Q: The target is a thioredoxin family protein from Alicyclobacillus herbarius: MIRDVDEATLNFLLGSAGEGVVLFLHTPLCGTCQLERKMVNIACEALPNKPTVYGCNLNLIPHLAQAWQVTSVPCLLFWSHGKPEDRVYAFHSVMWVVENLHRWLLGSELTFSTTEK

The starting minibinder is: VVVEYTGSIKNEEDFRRVFDEAMERIEEAGEEEGLEEEAAEFRREAEERMEEVLEENPDNLEVYNIPSPNDLEQAFAIAISLILQRVPQ

Folding the sequences together gives this model.
């Protein structure tokens, strides 16, 4: 589920996130951001522990947006190890969002193989 | 009648039941967000992947060796993780 945060809260999260945090970057004038926000909310229901995605109004963090080289909104961004590790700008489907969130937050932790001894 | 998951995933029938419950949760979220068609599309694709997983691994899913998932959320996570590892080409 997306939780919107201000810059002060964002800086706290980035300083304390541990394994990583997912950001949904948007602006008030972004026509497609409402649809994509809803897709992210649905996608979080498909993931273990129903992860929180943090919504950030890009107009309130222009220095970070520039430092992170964010070129458009909506943007789903994975922050890990003190930097942006990955990002996507296209929200093709709920499945696509689930796939990206799963890859970022779970990686290979739940890899299964039926032929492995 | 309330169906409570309190066991392990031991076979295809158990896996399918857990998977269907996870899909119902997704469709409920889709209804809440007003994106029912997008949630239904997710379910259709997820079901297609689930069938591929089961067809390729009819009796040897690693999940069948998990003796007692701690709760329903863990069971859902396992089911979802299995279908995500089979991303269509």
């Amino acid at each position: 589920m997306i939780r919107d945060v201000d810059e002060a809260t964002l800086n706290f999260l980035l300083g304390s996130a541990g394994e990583g945090v997912v950001l949904f970057l948007h602006t008030p004038l972004c026509g497609t951001c409402q649809l994509e926000r809803k897709m992210v909310n649905i996608a979080c229901e498909a993931l273990p522990n129903k992860p929180t995605v943090y919504g950030c109004n890009l107009n309130l963090i222009p220095h970070l947006a520039q430092a992170w080289q964010v070129t458009s909104v909506p943007c789903l961004l994975f922050w890990s190890h003190g930097k942006p590790e990955d990002r996507v700008y296209a929200f093709h489907s709920v499945m696509w969002v689930v796939e990206n969130l799963h890859r970022w937050l779970l990686g290979s932790e739940l890899t299964f193989s039926t032929t492995e001894k | 009648v309330v169906v409570e998951y309190t066991g392990s995933i031991k076979n295809e029938e158990d896996f399918r039941r857990v998977f269907d419950e996870a899909m119902e949760r997704i469709e409920e979220a889709g209804e809440e967000e007003g994106l029912e068609e997008e949630a239904a599309e997710f379910r259709r694709e997820a079901e297609e992947r689930m069938e591929e997983v089961l067809e390729e691994n009819p009796d040897n899913l690693e999940v069948y060796n998990i003796p007692s998932p701690n709760d329903l959320e863990q069971a859902f996570a396992i089911a979802i993780s299995l279908i995500l590892q089979r991303v269509p080409q």

A: All structures and binding effects here are model predictions, so experiments might show something different.

Q: With F to K at position 42 and L to I at position 84, does the binder become less sticky toward the target?

A: Yes, it is predicted to be far less sticky. In the baseline, binder F42 rests on the target's V94, M95 and V98, and binder L84 on V98 and H102. The variant has no reliable pose. A charged lysine probably suits that greasy patch poorly, though isoleucine's different branching could also contribute.

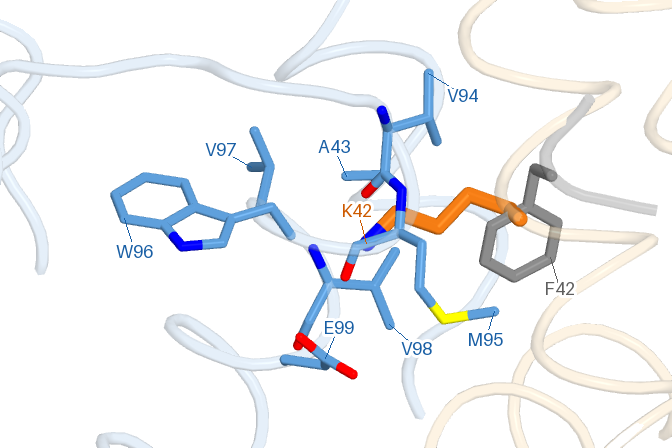
F to K at position 42, overlaid on the baseline pose near target V94, M95 and V98, with the old side chain gray, the new one orange and target residues blue. In every panel, a dashed line is a polar contact in that particular model; the text goes by what most predictions agree on, which may be fewer bonds.

Q: True or false: L to F at position 35 with E to Q at position 45 strengthens binding.

A: False; predicted binding gets much weaker. The binder's L35, in a loop, nestles against the target's L35, K38, M39 and I42, while binder E45 touches target M95. Glutamine would remove a like charge near target E99, yet the complex becomes uncertain. The phenylalanine may be too bulky, but neither substitution is tested alone.

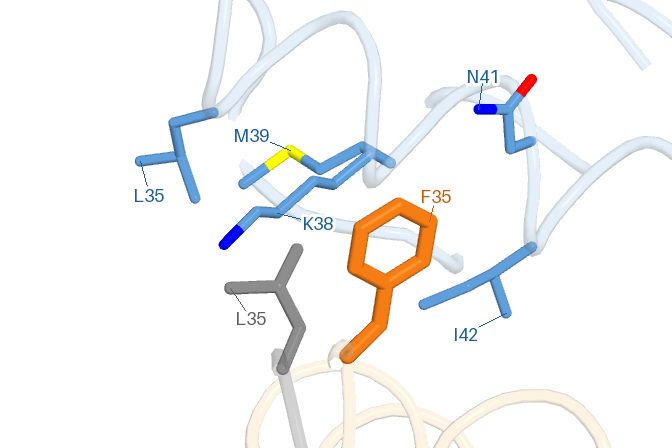
L to F at position 35, beside target L35, K38, M39 and I42.

Q: Would N to G at position 57 and E to D at position 62 hurt how this binder sticks?

A: No, likely no real effect. Both loop positions lack lasting target contacts before and after. The pose shifts and binder E45 is no longer close to target E99, without a predicted benefit, so the baseline stays.

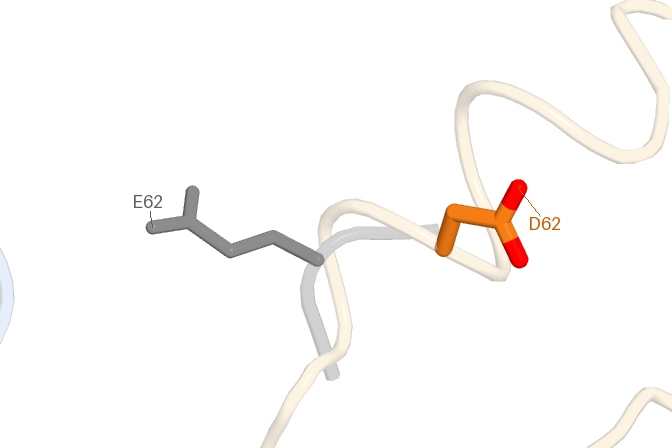
E to D at position 62, with the old binder overlaid on the new pose and no target residue near enough to draw.

Q: Evaluate E to F at position 33 with R to P at position 49: better binder, worse or equivalent?

A: Much worse, by prediction. Binder E33 lies against the target's K38, N41 and I42 and hydrogen-bonds to N41. Binder R49 touches target M95 and forms a salt bridge with E99. Neither replacement can make those polar bonds, and proline may disrupt the binder's second helix. No dependable pose emerges.

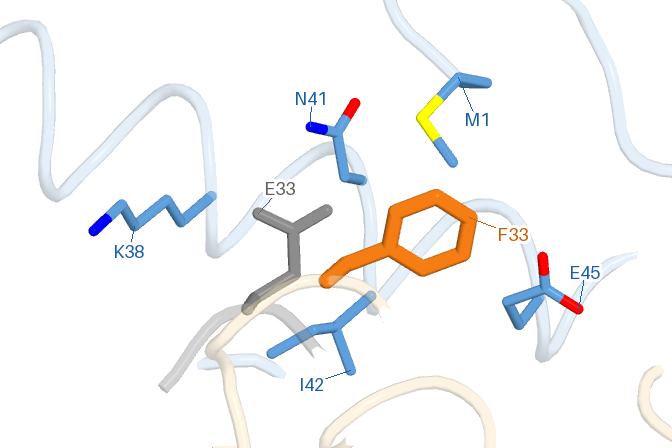
E to F at position 33, overlaid on the baseline pose near target K38, N41 and I42.

Q: Say we put in L to Y at position 61 and I to L at position 78. Gain, loss or no real change?

A: No real change is predicted. Binder loop position 61 stays off the interface, and L78 meets target F112 as isoleucine did, so either hydrophobic shape seems to serve. Binder E45 again loses its proximity to target E99, and the baseline stands.

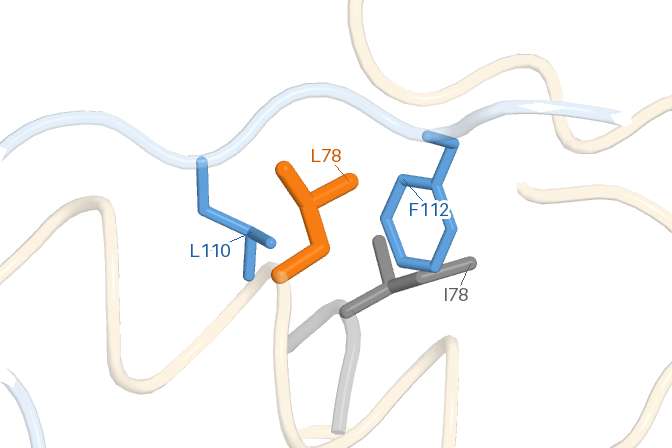
I to L at position 78, beside target L110 and F112.

Q: Had A to I at position 29 and L to K at position 82 been chosen, would the binder hold on more firmly?

A: No, less firmly in the model. Binder I29 touches the target's I42 and E45 just as alanine did, and position 82 has no stable contact either way. Binder F42 gains target A46, but binder R25 loses its hydrogen bond to the backbone of target E45. The larger residue may nudge the first helix out of place, though K82 could affect the binder's own fold.

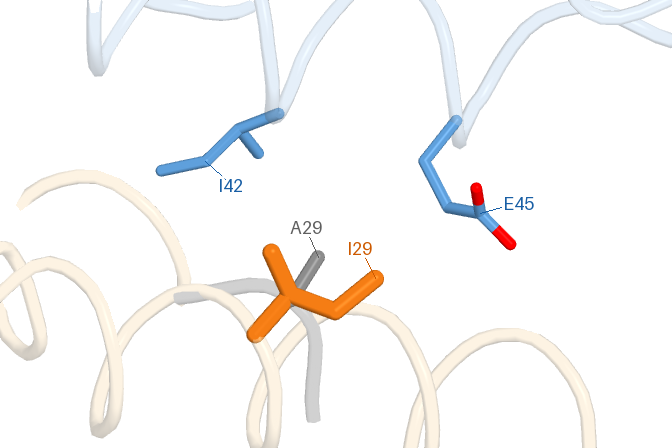
A to I at position 29, beside target I42 and E45.

Q: Does F to M at position 42, with E to H at position 62, make the binder less sticky?

A: Yes, far less, the prediction says. Binder M42 keeps the target's V94 and M95 but loses V98, while position 62 still has no regular contact. That points toward the missing ring: methionine is hydrophobic too, but seems to cover the patch less fully.

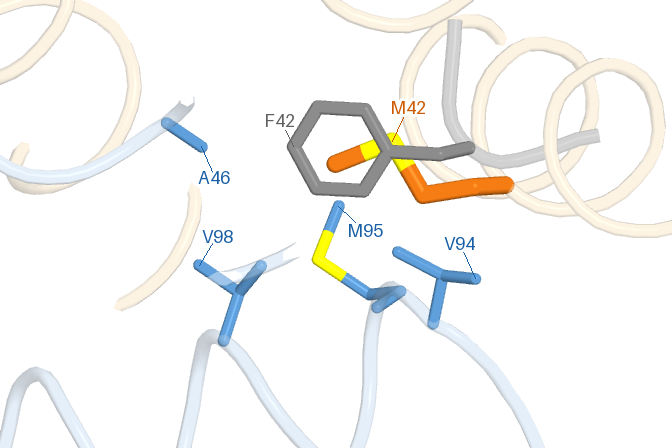
F to M at position 42, beside target A46, V94, M95 and V98.

Q: True or false: I to L at position 26 with I to T at position 80 strengthens binding.

A: False; it is expected to weaken sharply. Binder I26 sits against the target's E45 and A46, and binder I80 only grazes A46. The variant finds no convincing pose, which those modest contacts hardly explain. Leucine might fit badly, or polar threonine might loosen the binder's helix packing.

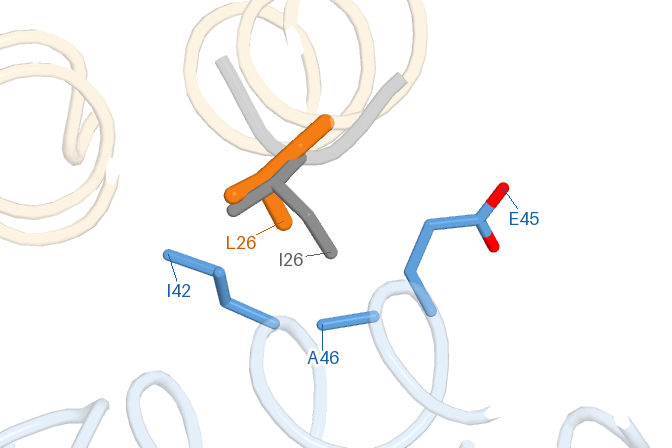
I to L at position 26, beside target I42, E45 and A46.

Q: Would F to Y at position 42 and R to F at position 49 hurt binding?

A: Yes, they are predicted to hurt badly, leaving the pose unresolved. Tyrosine keeps the ring but brings a hydroxyl to the target's nonpolar V94, M95 and V98 patch. Binder F49 cannot form the salt bridge to target E99. Either could be responsible.

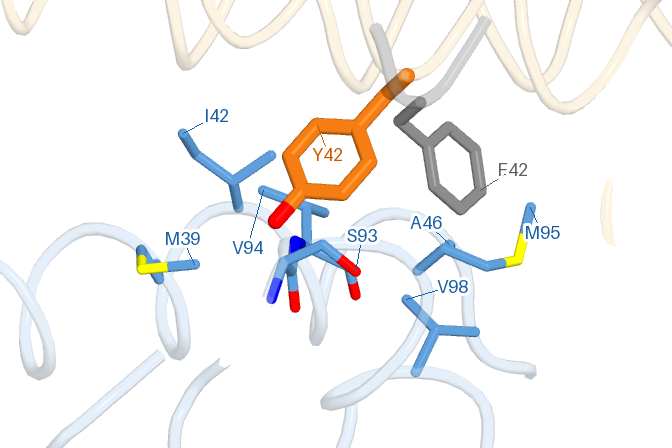
F to Y at position 42, overlaid on the baseline pose near target V94, M95 and V98.

Q: Evaluate A to L at position 22 with A to G at position 77: better, worse or equivalent?

A: A better binder, by prediction. Binder L22 reaches target A46, where alanine had no steady contact, while G77 only brushes the target P48 that alanine rested on. Binder I80 now meets target V98, and binder E45 is no longer near target E99. Added hydrophobic contact is a plausible cause, with glycine perhaps letting the third helix settle. Both substitutions enter the baseline.

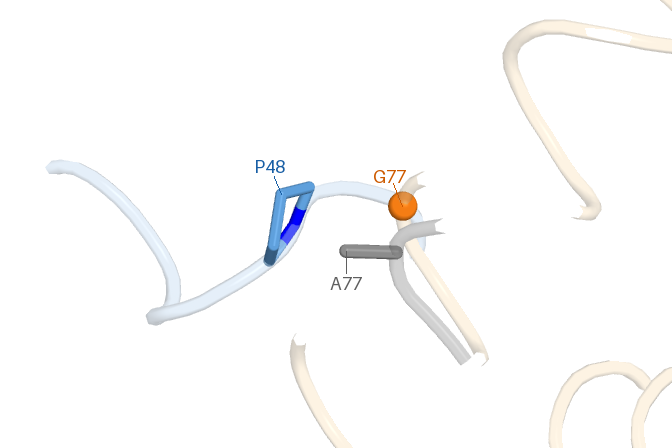
A to G at position 77, beside target P48.

Q: Say we add E to I at position 33 and R to Y at position 49. Gain, loss or no real change?

A: A large predicted loss, with no trustworthy pose. Binder I33 cannot hydrogen-bond to target N41, and Y49 lacks the charge to pair with target E99. As with the earlier substitutions at these two positions, bulk apparently cannot replace the polar interactions.

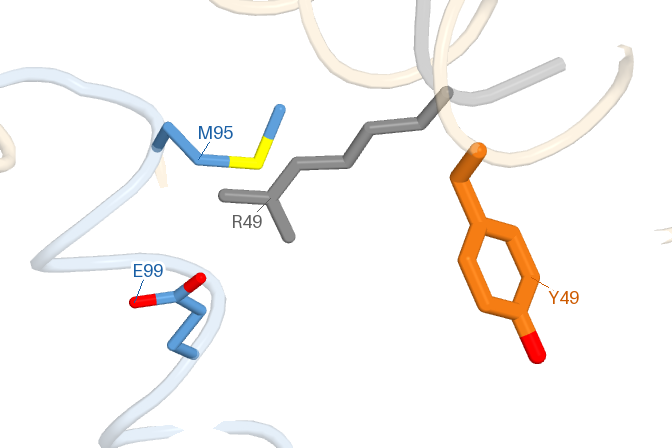
R to Y at position 49, overlaid on the baseline pose near target M95 and E99.

Q: With L to K at position 35 and I to K at position 80, would the binder hold on more firmly?

A: No, far less firmly in the model, which cannot place it with confidence. Both lysines replace hydrophobic contacts: binder L35 with the target's L35, M39 and I42, and binder I80 with V98. Burying charge is probably costly, and target K38 could also repel binder K35.

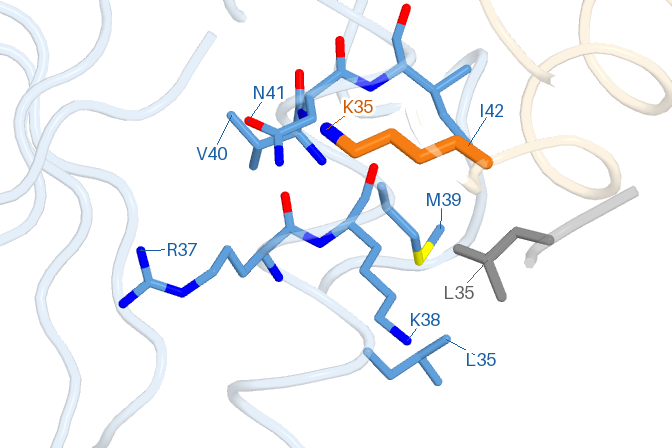
L to K at position 35, overlaid on the baseline pose near target L35, K38, M39 and I42.

Q: Does the binder become less sticky with L to R at position 35 and E to Q at position 45?

A: Yes, it is predicted to be much less sticky, with no clear pose. Arginine brings positive charge to the mostly hydrophobic site beside target K38. But Q45, at the binder's contact with target M95, also accompanied the phenylalanine at position 35, so it may share the blame in both designs.

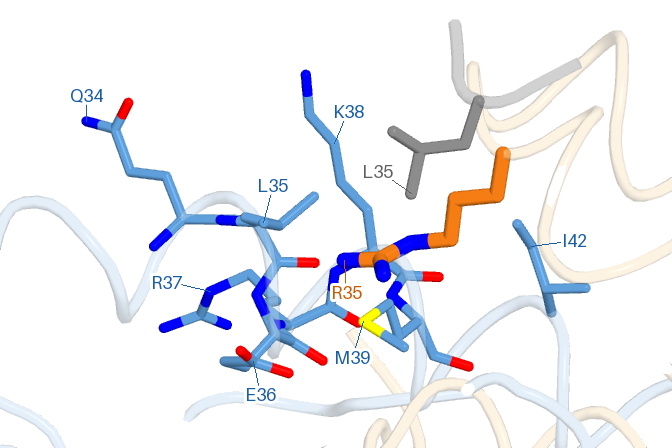
L to R at position 35, overlaid on the baseline pose near target L35, K38, M39 and I42.

Q: True or false: E to D at position 33 with L to E at position 35 strengthens binding.

A: False; computed binding gets far weaker and the pose is uncertain. Binder D33 keeps its charge but may be too short to reach target N41. Binder E35 could in principle pair with target K38, but gives up leucine's hydrophobic fit against M39 and I42.

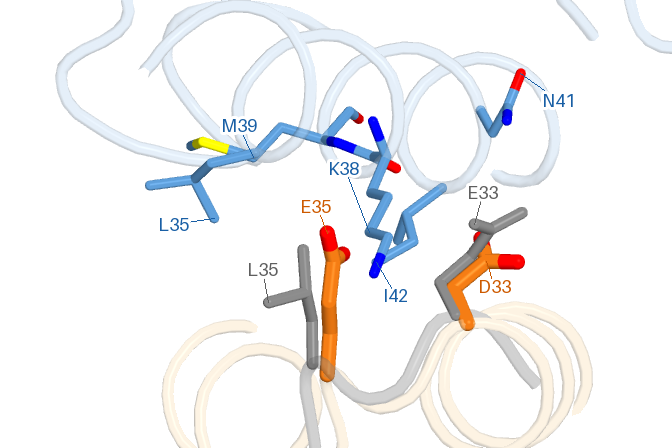
L to E at position 35 and E to D at position 33, overlaid on the baseline pose near target K38, M39, N41 and I42.

Q: Would I to V at position 26 and S to R at position 81 hurt binding?

A: No, they should help, according to the prediction. The smaller binder V26 keeps target A46 and lets go of E45. Binder R81 lies against target H102, replacing serine's hydrogen bond to it and contact with L110. Binder F42 gains target A46 and binder E73 gains target N49, while binder L84 loses a contact with target E99. The helices may seat better, though neither substitution can be credited alone. Both join the baseline.

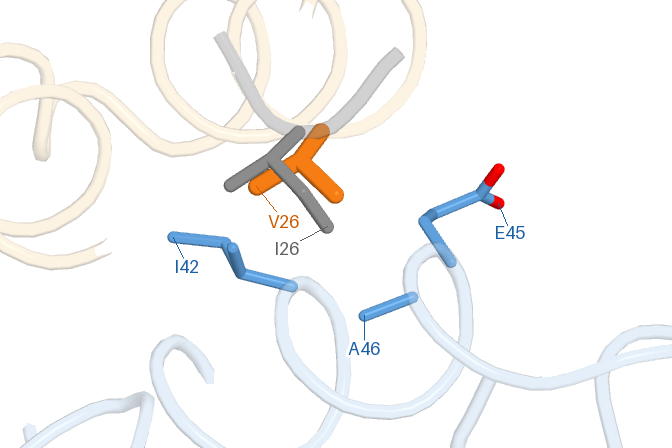
I to V at position 26, beside target I42, E45 and A46.

Q: Evaluate L to Y at position 22 with F to R at position 42: better, worse or equivalent?

A: Predicted to be far worse, without a credible pose. Binder L22 and F42 both touch target A46, and F42 also covers V94, M95 and V98. Arginine puts a charge on that hydrophobic surface, and tyrosine may crowd A46. The baseline is kept.

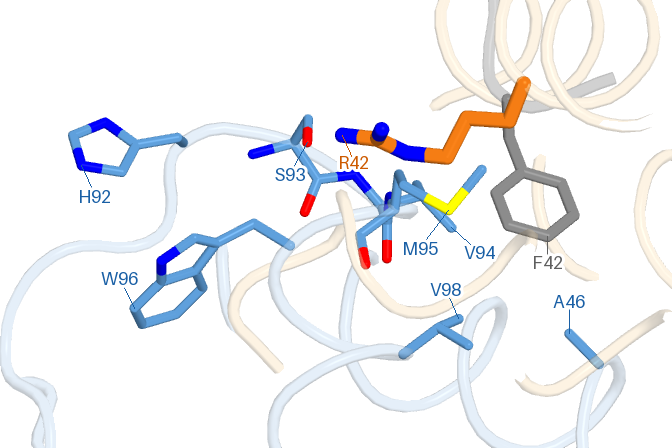
F to R at position 42, overlaid on the baseline pose near target A46, V94, M95 and V98.

Q: Which design comes out best?

A: The one carrying L22, V26, G77 and R81, predicted to bind far better than the start, with a confidently modelled interface: VVVEYTGSIKNEEDFRRVFDELMERVEEAGEEEGLEEEAAEFRREAEERMEEVLEENPDNLEVYNIPSPNDLEQAFGIAIRLILQRVPQ

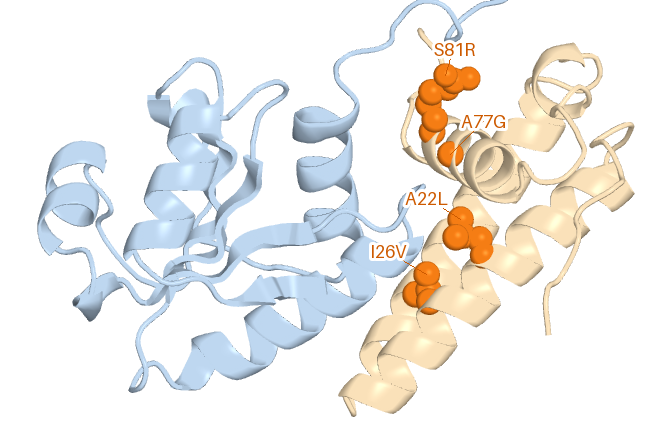
The final complex, with the target pale blue, the binder pale orange and side chains that differ from the start as orange spheres.

Q: What does this target want from a binder?

A: The predictions favor hydrophobic cover for its helical face: binder F42 over target A46, V94, M95 and V98, and binder L35 against target L35, M39 and I42. Binder L22 and V26 add contact at A46, with I80 and L84 at V98 and R81 at H102.

Around these, they favor long polar side chains: binder E33 bonding to target N41, R49 to E99, R25 to the side chain and backbone of E45, and E73 to the backbone of N49. A small residue seems preferable at binder position 29, while loop positions 57, 61 and 62 appear tolerant.

They argue against charge at binder positions 35, 42 and 80, against even similar replacements for F42, and against trading E33 or R49 for bulky uncharged residues. Since every design pairs two substitutions, these preferences for individual positions remain inferences.